Q: The target is a TF-B3 domain-containing protein from the Malvaceae.

Its sequence is: MGVPPLYSETNEIFSKDLSETDVGVRLSFPMKALKVFQFLEGENKMEFEAADGIGKRWIFGLSKRKARHPKPVLSSGWLAYVRAKGLQIKDRFVLYGDLDNLSTKKRFRVRAQRKVRRPIKLFGKEIHVEEVWVDVEELEGLKREVSRSIL

The starting minibinder, 94 residues long, is: QSELEFKMELLRDEFEFAEEFGGSEDQVEVYANIAKMAAKEYGDEMREIAEDFLAEMEEKLAEAKERGDEKEIKMAEQNIKNVKAFIEYLDANQ

This is the structural model for those sequences.
């Protein structure tokens, strides 16, 4: 918990802009990300724990189908996460892995992000829009601060 | 039209997932979300697919009981419970 990210060797495993199916059904998991996970011999599903940006821990079920197309998905725990974060279509999900070279134990972290528009003006006119990704928890924090300033 | 076919295939794909993995605790919500993505007027078609899956799982449960396969029994029982709840959802959302 007190170790800086540089010492934990935090790496982005993947990021994904969420589709309607991702938000409503299950997260389609990129095949290349499967390399980070080790399934028990003969099994094609597992659970892993990840901490979000406010320190809450989530347990996700990761499944891959046998044979032709594994179709890896995040199913168990996923919709609860979507609801808790208020995730919407086109929001972004990011999975990070801390890989400790001295240990086989991996620590995962997840972020839920939303694209926010910032207009750029020239000569008083909006000429361009800058878009940035912001953690959804940060957006909620800003809303609470504005609400509190009323009293 | 092709959007409708996609939603029906999504439901079938979820039944295949549930058959292989036993479904998640969120499985009834998953089915309901797929139904919401489809137009309300397709509830009868979704019910048909769900009733076919229910019959298949009841057959698998009977087969698993004959083998004494406790893992398969639990998976089939959970799938039956989930799809029955989904059919009730479809009936309530006519």
């Amino acid at each position: 918990m007190g170790v800086p990210p540089l010492y934990s060797e935090t790496n982005e495993i993947f990021s994904k802009d969420l589709s309607e199916t991702d938000v409503g059904v299950r997260l389609s998991f990129p095949m290349k990300a499967l390399k980070v996970f080790q399934f028990l011999e003969g099994e094609n599903k597992m659970e892993f724990e990840a901490a979000d940006g406010i320190g809450k821990r989530w347990i996700f079920g990761l499944s891959k189908r046998k044979a032709r197309h594994p179709k890896p998905v995040l199913s168990s725990g996923w919709l609860a996460y979507v609801r808790a974060k208020g995730l919407q279509i086109k929001d972004r999900f990011v999975l990070y892995g801390d890989l400790d070279n001295l240990s086989t134990k991996k620590r995962f972290r997840v972020r839920a992000q939303r694209k926010v528009r910032r207009p750029i003006k020239l000569f008083g006119k909006e000429i361009h829009v800058e878009e940035v990704w912001v953690d959804v928890e940060e957006l909620e924090g800003l809303k609470r601060e504005v609400s509190r300033s009323i009293l | 039209q092709s959007e409708l076919e996609f939603k029906m295939e999504l439901l079938r794909d979820e039944f295949e997932f549930a058959e292989e993995f036993g479904g998640s605790e969120d499985q009834v919500e998953v089915y309901a979300n797929i139904a919401k993505m489809a137009a309300k007027e397709y509830g009868d078609e979704m019910r048909e697919i769900a009733e076919d899956f229910l019959a298949e799982m009841e057959e698998k449960l009977a087969e698993a009981k004959e083998r004494g396969d406790e893992k398969e029994i639990k998976m089939a029982e959970q799938n039956i419970k989930n799809v029955k709840a989904f059919i009730e959802y479809l009936d309530a959302n006519q």

Where do they meet?

A: Binder helices 1 and 2 cover a site that includes the target's helical T21, G24, V25 and L79, its strand residues V73 and S75, and the basic loop residues R26 and R65. Every structure and binding outcome here comes from computation, and none from measurement.

Q: What does E14→W + D26→E do?

A: E14, on helix 1, lies against target V25 and R26 and forms a salt bridge with the arginine. D26, on helix 2, rests on target L79. Predicted binding is greatly reduced. The variant has no reliable pose, and this round cannot separate the swaps. The starting design remains the parent sequence, the one each round builds on until a variant beats it.

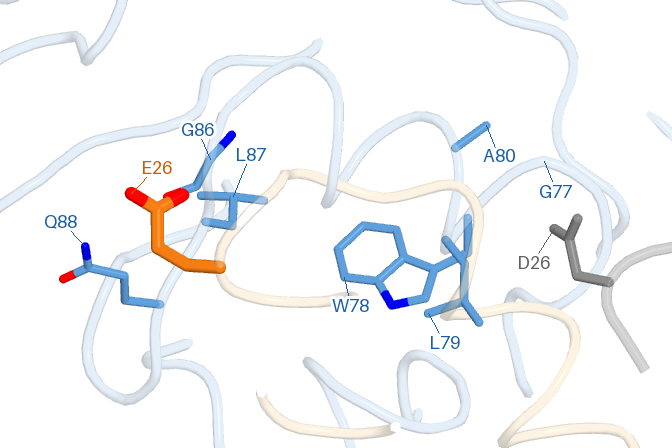
D26→E near target G77, W78 and L79, with the old side chain gray, the new one orange and the target blue. Here and below, any dashes link polar atoms that lie close in one sampled model; a bond that most other predictions lack is treated as absent in the text.

Q: What about N33→M?

A: N33, on helix 2, touches target G24 and hydrogen-bonds to its backbone. The modelled interaction gets much weaker, with no clear placement. Methionine lacks the amide for that bond, which probably matters.

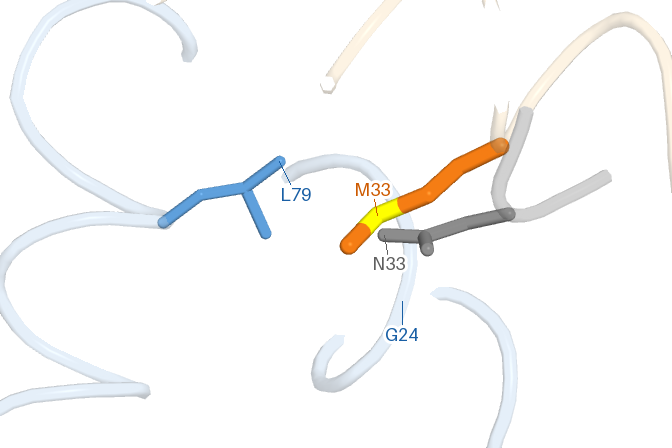
N33→M beside target G24 and L79.

Q: And D26→E alone?

A: This lengthens the acid resting on target L79, and the variant is inferior by the score. The glutamate trades that contact for a hydrogen bond to the backbone of target G77, apparently a poor exchange in this sequence.

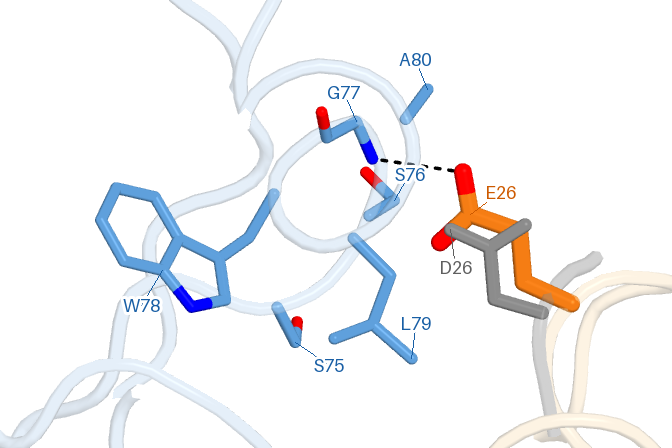
D26→E with target S76, G77 and L79.

Q: How does E14→I + E16→D fare?

A: These helix 1 glutamates form salt bridges, E14 with target R26 and E16 with target R65. By the model, the variant is far less likely to bind, and its position is uncertain. Branched isoleucine may fit poorly, or aspartate may fall short of its partner.

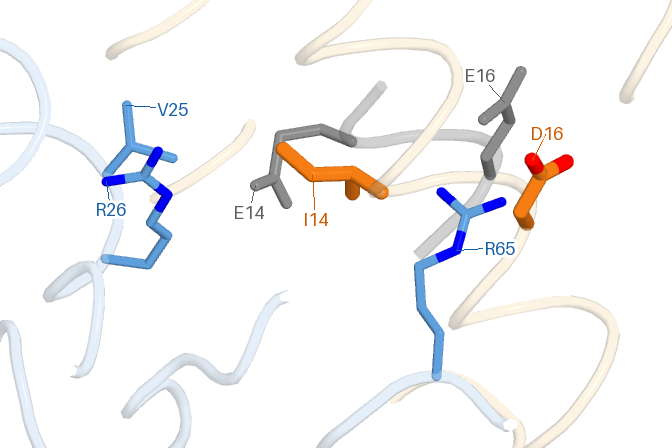
E14→I + E16→D near target V25, R26 and R65.

Q: What happens with E14→D?

A: The side chain touching target V25 and R26 loses one carbon. That is predicted to destabilize the complex severely, and no dependable pose emerges. The charge is preserved, so reach and packing probably matter here.

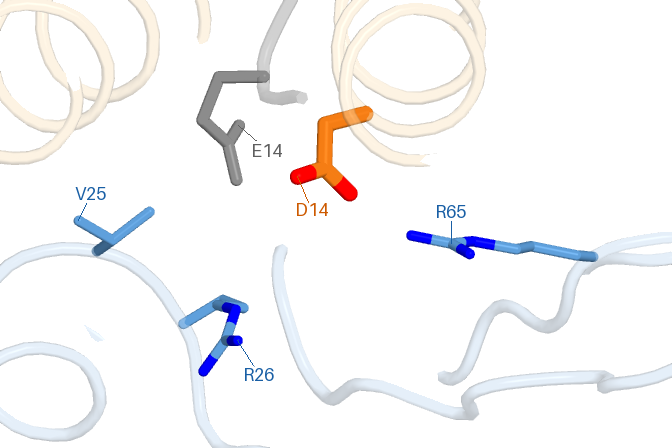
E14→D with target V25, R26 and R65.

Q: And D13→F + E14→R?

A: D13, on helix 1, holds target R65 through a salt bridge and a backbone hydrogen bond, while E14 pairs with target R26. Predicted binding is sharply reduced, leaving the new contacts unknown. Removing two acids and adding a positive charge plausibly suits this basic patch badly.

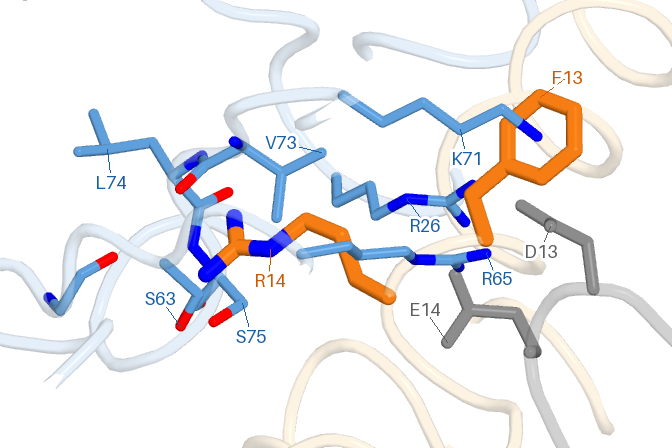
D13→F + E14→R near target R26, R65 and K71.

Q: What comes of L10→F + N33→H?

A: L10, on helix 1, leans on target T21, and N33 bonds to target G24. The pair is far inferior by the score and cannot be placed reliably. Either ring might crowd the target's helix.

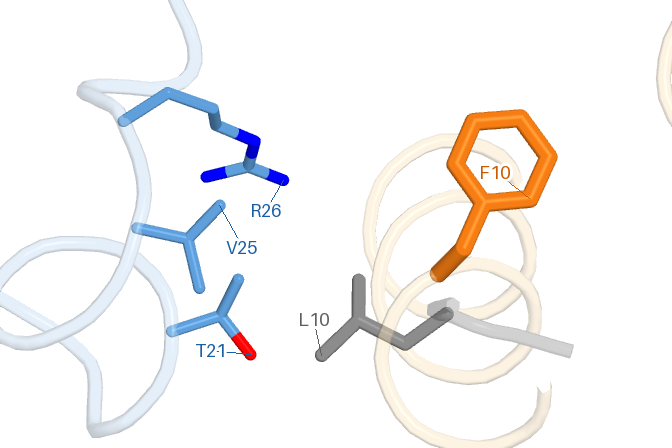
L10→F beside target T21, V25 and R26.

Q: How about D13→E + I34→Y?

A: D13 pairs with target R65, and I34, on helix 2, makes hydrophobic contact with target V25. The modelled interaction becomes far weaker, without a settled geometry. A longer acid could misalign the salt bridge, or tyrosine could be too bulky.

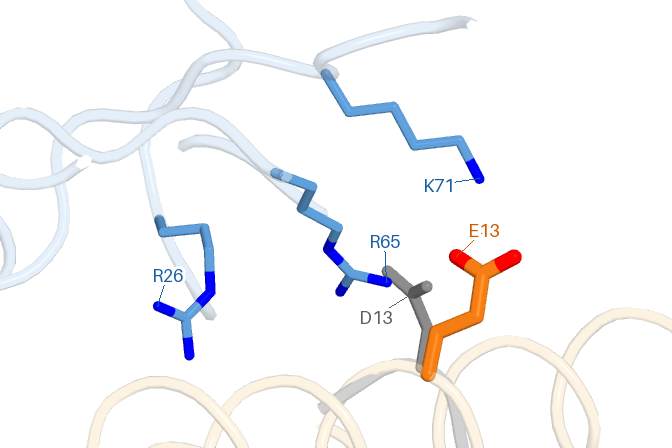
D13→E with target R26, R65 and K71.

Q: What does F6→Y + D26→R do?

A: F6, on helix 1, has no consistent target contact, while D26 touches target L79. The model makes this variant much less likely to bind and leaves its pose unresolved. The charge reversal is the likelier cause, since it sits at the interface, but it is not isolated.

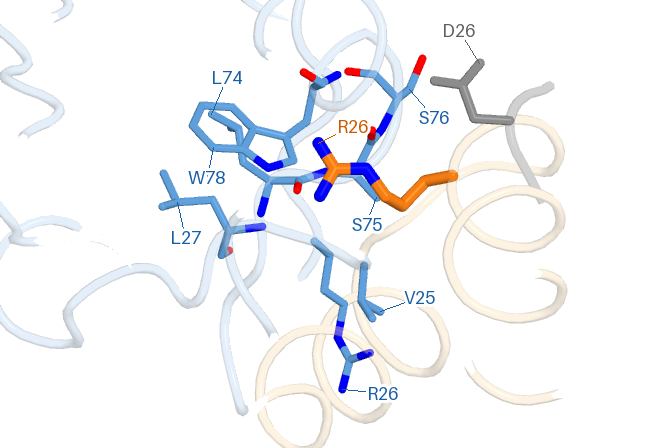
D26→R near target V25, R26, S75 and W78.

Q: And L10→V + E16→V?

A: L10 meets target T21, and E16 pairs with target R65. Predicted binding is heavily reduced, with no trustworthy arrangement. Valine is shorter, cannot form a salt bridge and favors helices less, any of which could contribute.

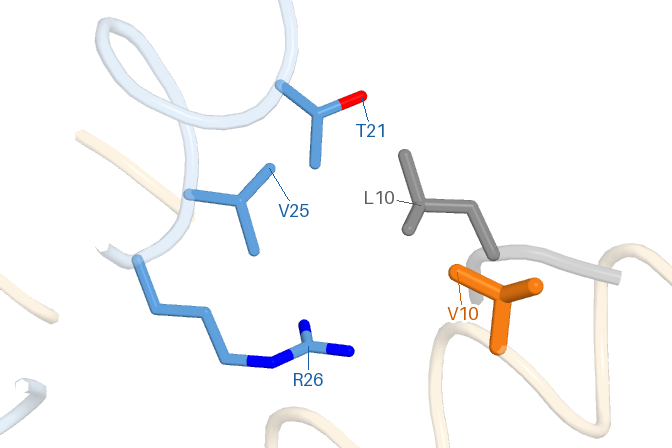
L10→V with target T21, V25 and R26.

Q: What about F21→Q + V30→M?

A: F21, on helix 1, nestles among target N44, K45, S63 and R65, with a backbone hydrogen bond to K45. V30, on helix 2, touches target V25. Together the swaps are predicted to destabilize the complex greatly. The new contacts are uncertain, but losing the broad aromatic surface may hurt, as may fitting in a longer methionine.

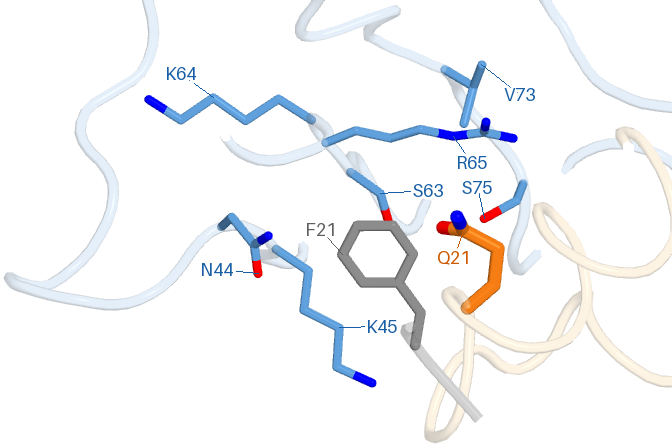
F21→Q among target N44, K45, S63 and R65.

Q: How does E29→N fare?

A: E29, on helix 2, lies along target L79 and forms a salt bridge with target R83. By the score the variant is far inferior, and it finds no convincing pose. Shorter, neutral asparagine probably gives up both reach and attraction. The parent sequence is still the starting design.

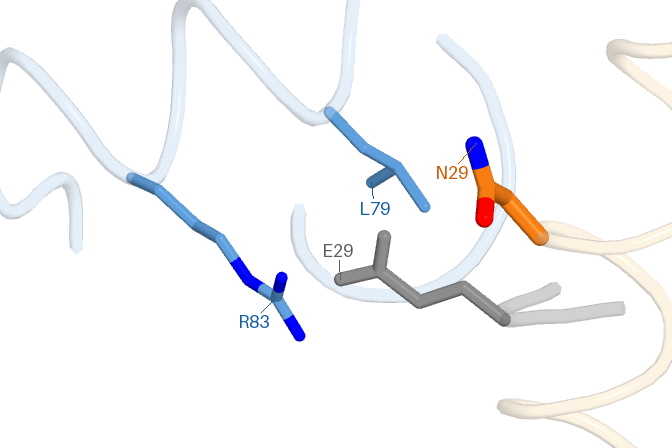
E29→N beside target L79 and R83.

Q: And E14→W + E56→R?

A: E14 contacts target V25 and R26, whereas E56, on helix 2, has no regular partner on the target. Predicted binding is improved, and this becomes the parent sequence. W14 keeps the contact with target V25 but loses the salt bridge, and R56 makes no lasting contact. The large ring may cover the valine well, while the arginine may act through the binder's fold or overall charge. Neither swap can take the credit alone.

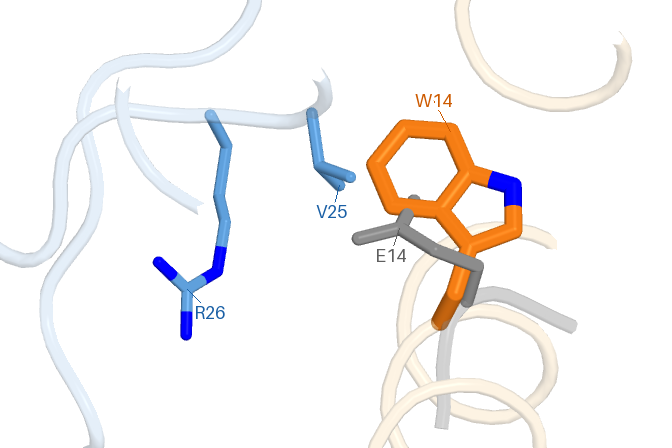
E14→W with target V25 and R26.

Q: What happens with F17→Y + E20→D?

A: Both sit on helix 1. F17 covers target V73 and S75. Binder E20 lies against target R65 and hydrogen-bonds to target N44 and the K66 backbone. The modelled interaction gets weaker. Y17 now touches target K45, S75 and S76, hydrogen-bonding to S76, and D20 pairs with target K45.

Elsewhere, binder F6, E9 and W14 gain contacts with target T21, R65 and S75, respectively. However, binder K7 loses its salt bridge to target E20, and target R65 loses the backbone bond from binder D13 and the bridge from E16. The helix seems to shift into a less favorable arrangement.

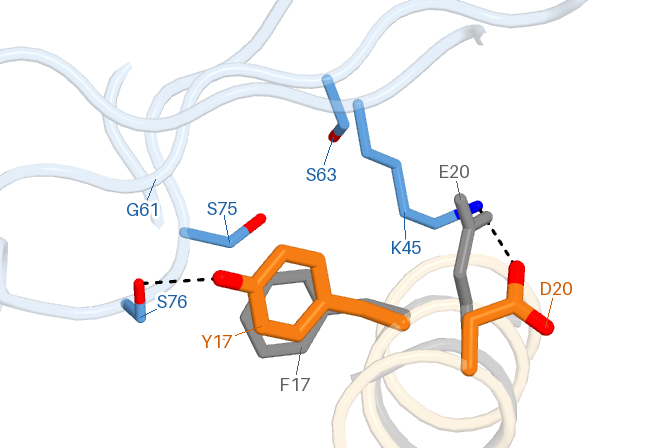
F17→Y + E20→D near target K45, S75 and S76.

Q: How about D13→E + E16→I?

A: In the parent sequence, D13 forms salt bridges with target R65 and K71, and E16 also pairs with R65. Binding is far less likely, by the model, and the placement is unclear. Lengthening one acid and removing the other may disrupt this charged cluster.

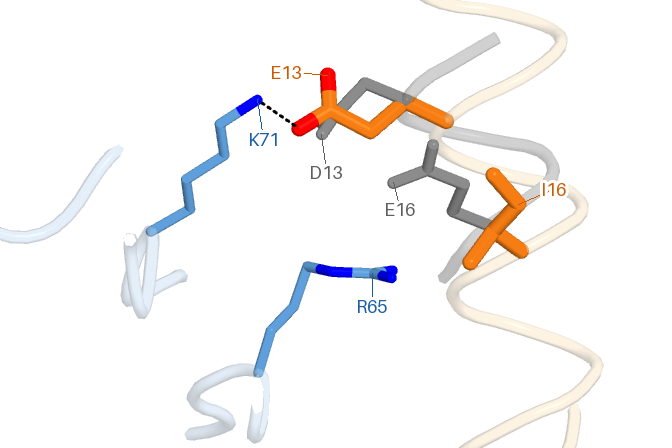
D13→E + E16→I beside target R65 and K71.

Q: What does F6→R do?

A: F6 only grazes target T21. The variant is superior by the score, so R6 joins the parent sequence. The arginine has no persistent target contact, so the contacts do not explain the gain.

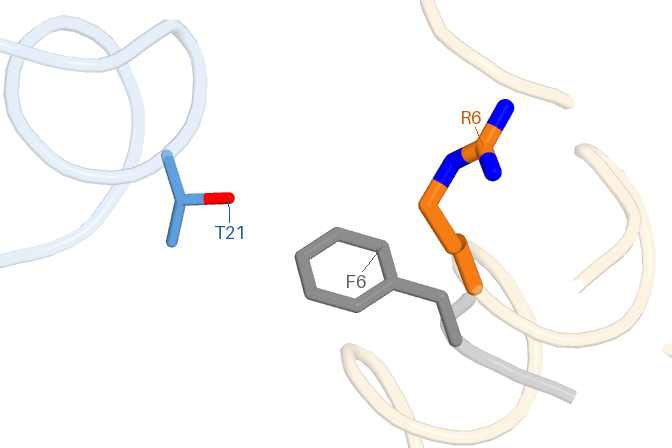
F6→R near target T21.

Q: And E20→K?

A: Binder E20 engages the target's N44, R65 and K66 backbone. Reversing its charge is predicted to destabilize the complex greatly, and no firm pose remains. Lysine's side chain cannot accept hydrogen bonds and is probably repelled by the basic loop.

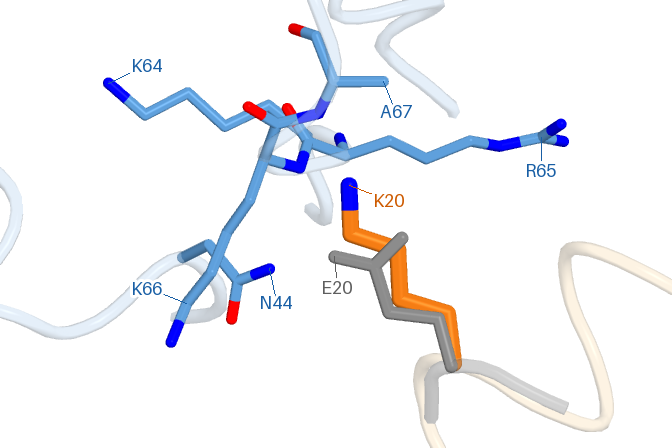
E20→K with target N44, R65 and K66.

Q: What about D26→E + V28→L?

A: D26 now just brushes target S76, and V28, also on helix 2, has no stable target contact. The modelled interaction gets stronger, and both swaps are kept. E26 rests against target S76 and hydrogen-bonds to the G77 backbone, while binder W14 gains contact with target R26. L28 still has no regular target partner. Since D26→E alone hurts the starting design, the gain may come from leucine supporting the helix, or from the other swaps letting the glutamate fit differently.

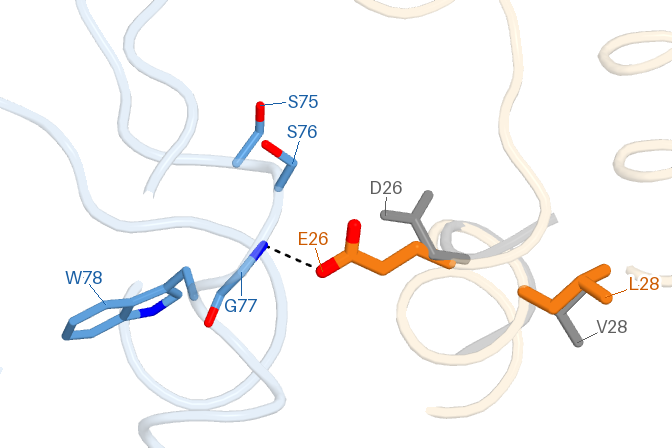
D26→E + V28→L near target S75, S76 and G77.

Q: Which design is best overall?

A: The one carrying F6→R + E14→W + D26→E + V28→L + E56→R is far superior to the start by the score, and its interface is confidently predicted. It includes the very pair that fares so badly in the first round, which suggests that a swap's effect depends on the surrounding sequence.

Its sequence is: QSELERKMELLRDWFEFAEEFGGSEEQLEVYANIAKMAAKEYGDEMREIAEDFLARMEEKLAEAKERGDEKEIKMAEQNIKNVKAFIEYLDANQ

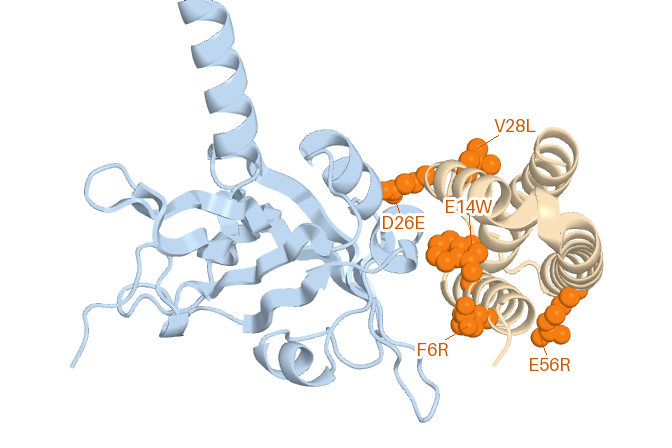
The whole final complex, with the target pale blue, the binder pale orange and the side chains that differ from the start as orange spheres.

Q: What does this target want from a binder?

A: The predictions favor hydrophobic contacts bordered by matching charges. Binder L10, W14, V30, I34 and M37 cover the target's stretch from E20 to R26. Aromatic F17 lies on target V73 and S75, and F21 beside target K45 and S63. Binder acids at 13, 16 and 20 face the target's R65 loop, E29 pairs with target R83, and K7 with target E20. Binder N33 and, in this sequence, E26 hydrogen-bond to the backbones of target G24 and G77.

Single swaps argue against aspartate at binder position 14, lysine at 20, asparagine at 29 and methionine at 33. Paired swaps suggest, less firmly, keeping both phenylalanines and the acids D13 and E16, and avoiding rings at 10 and 34. Binder positions with little direct contact, such as 6, can also improve predicted binding.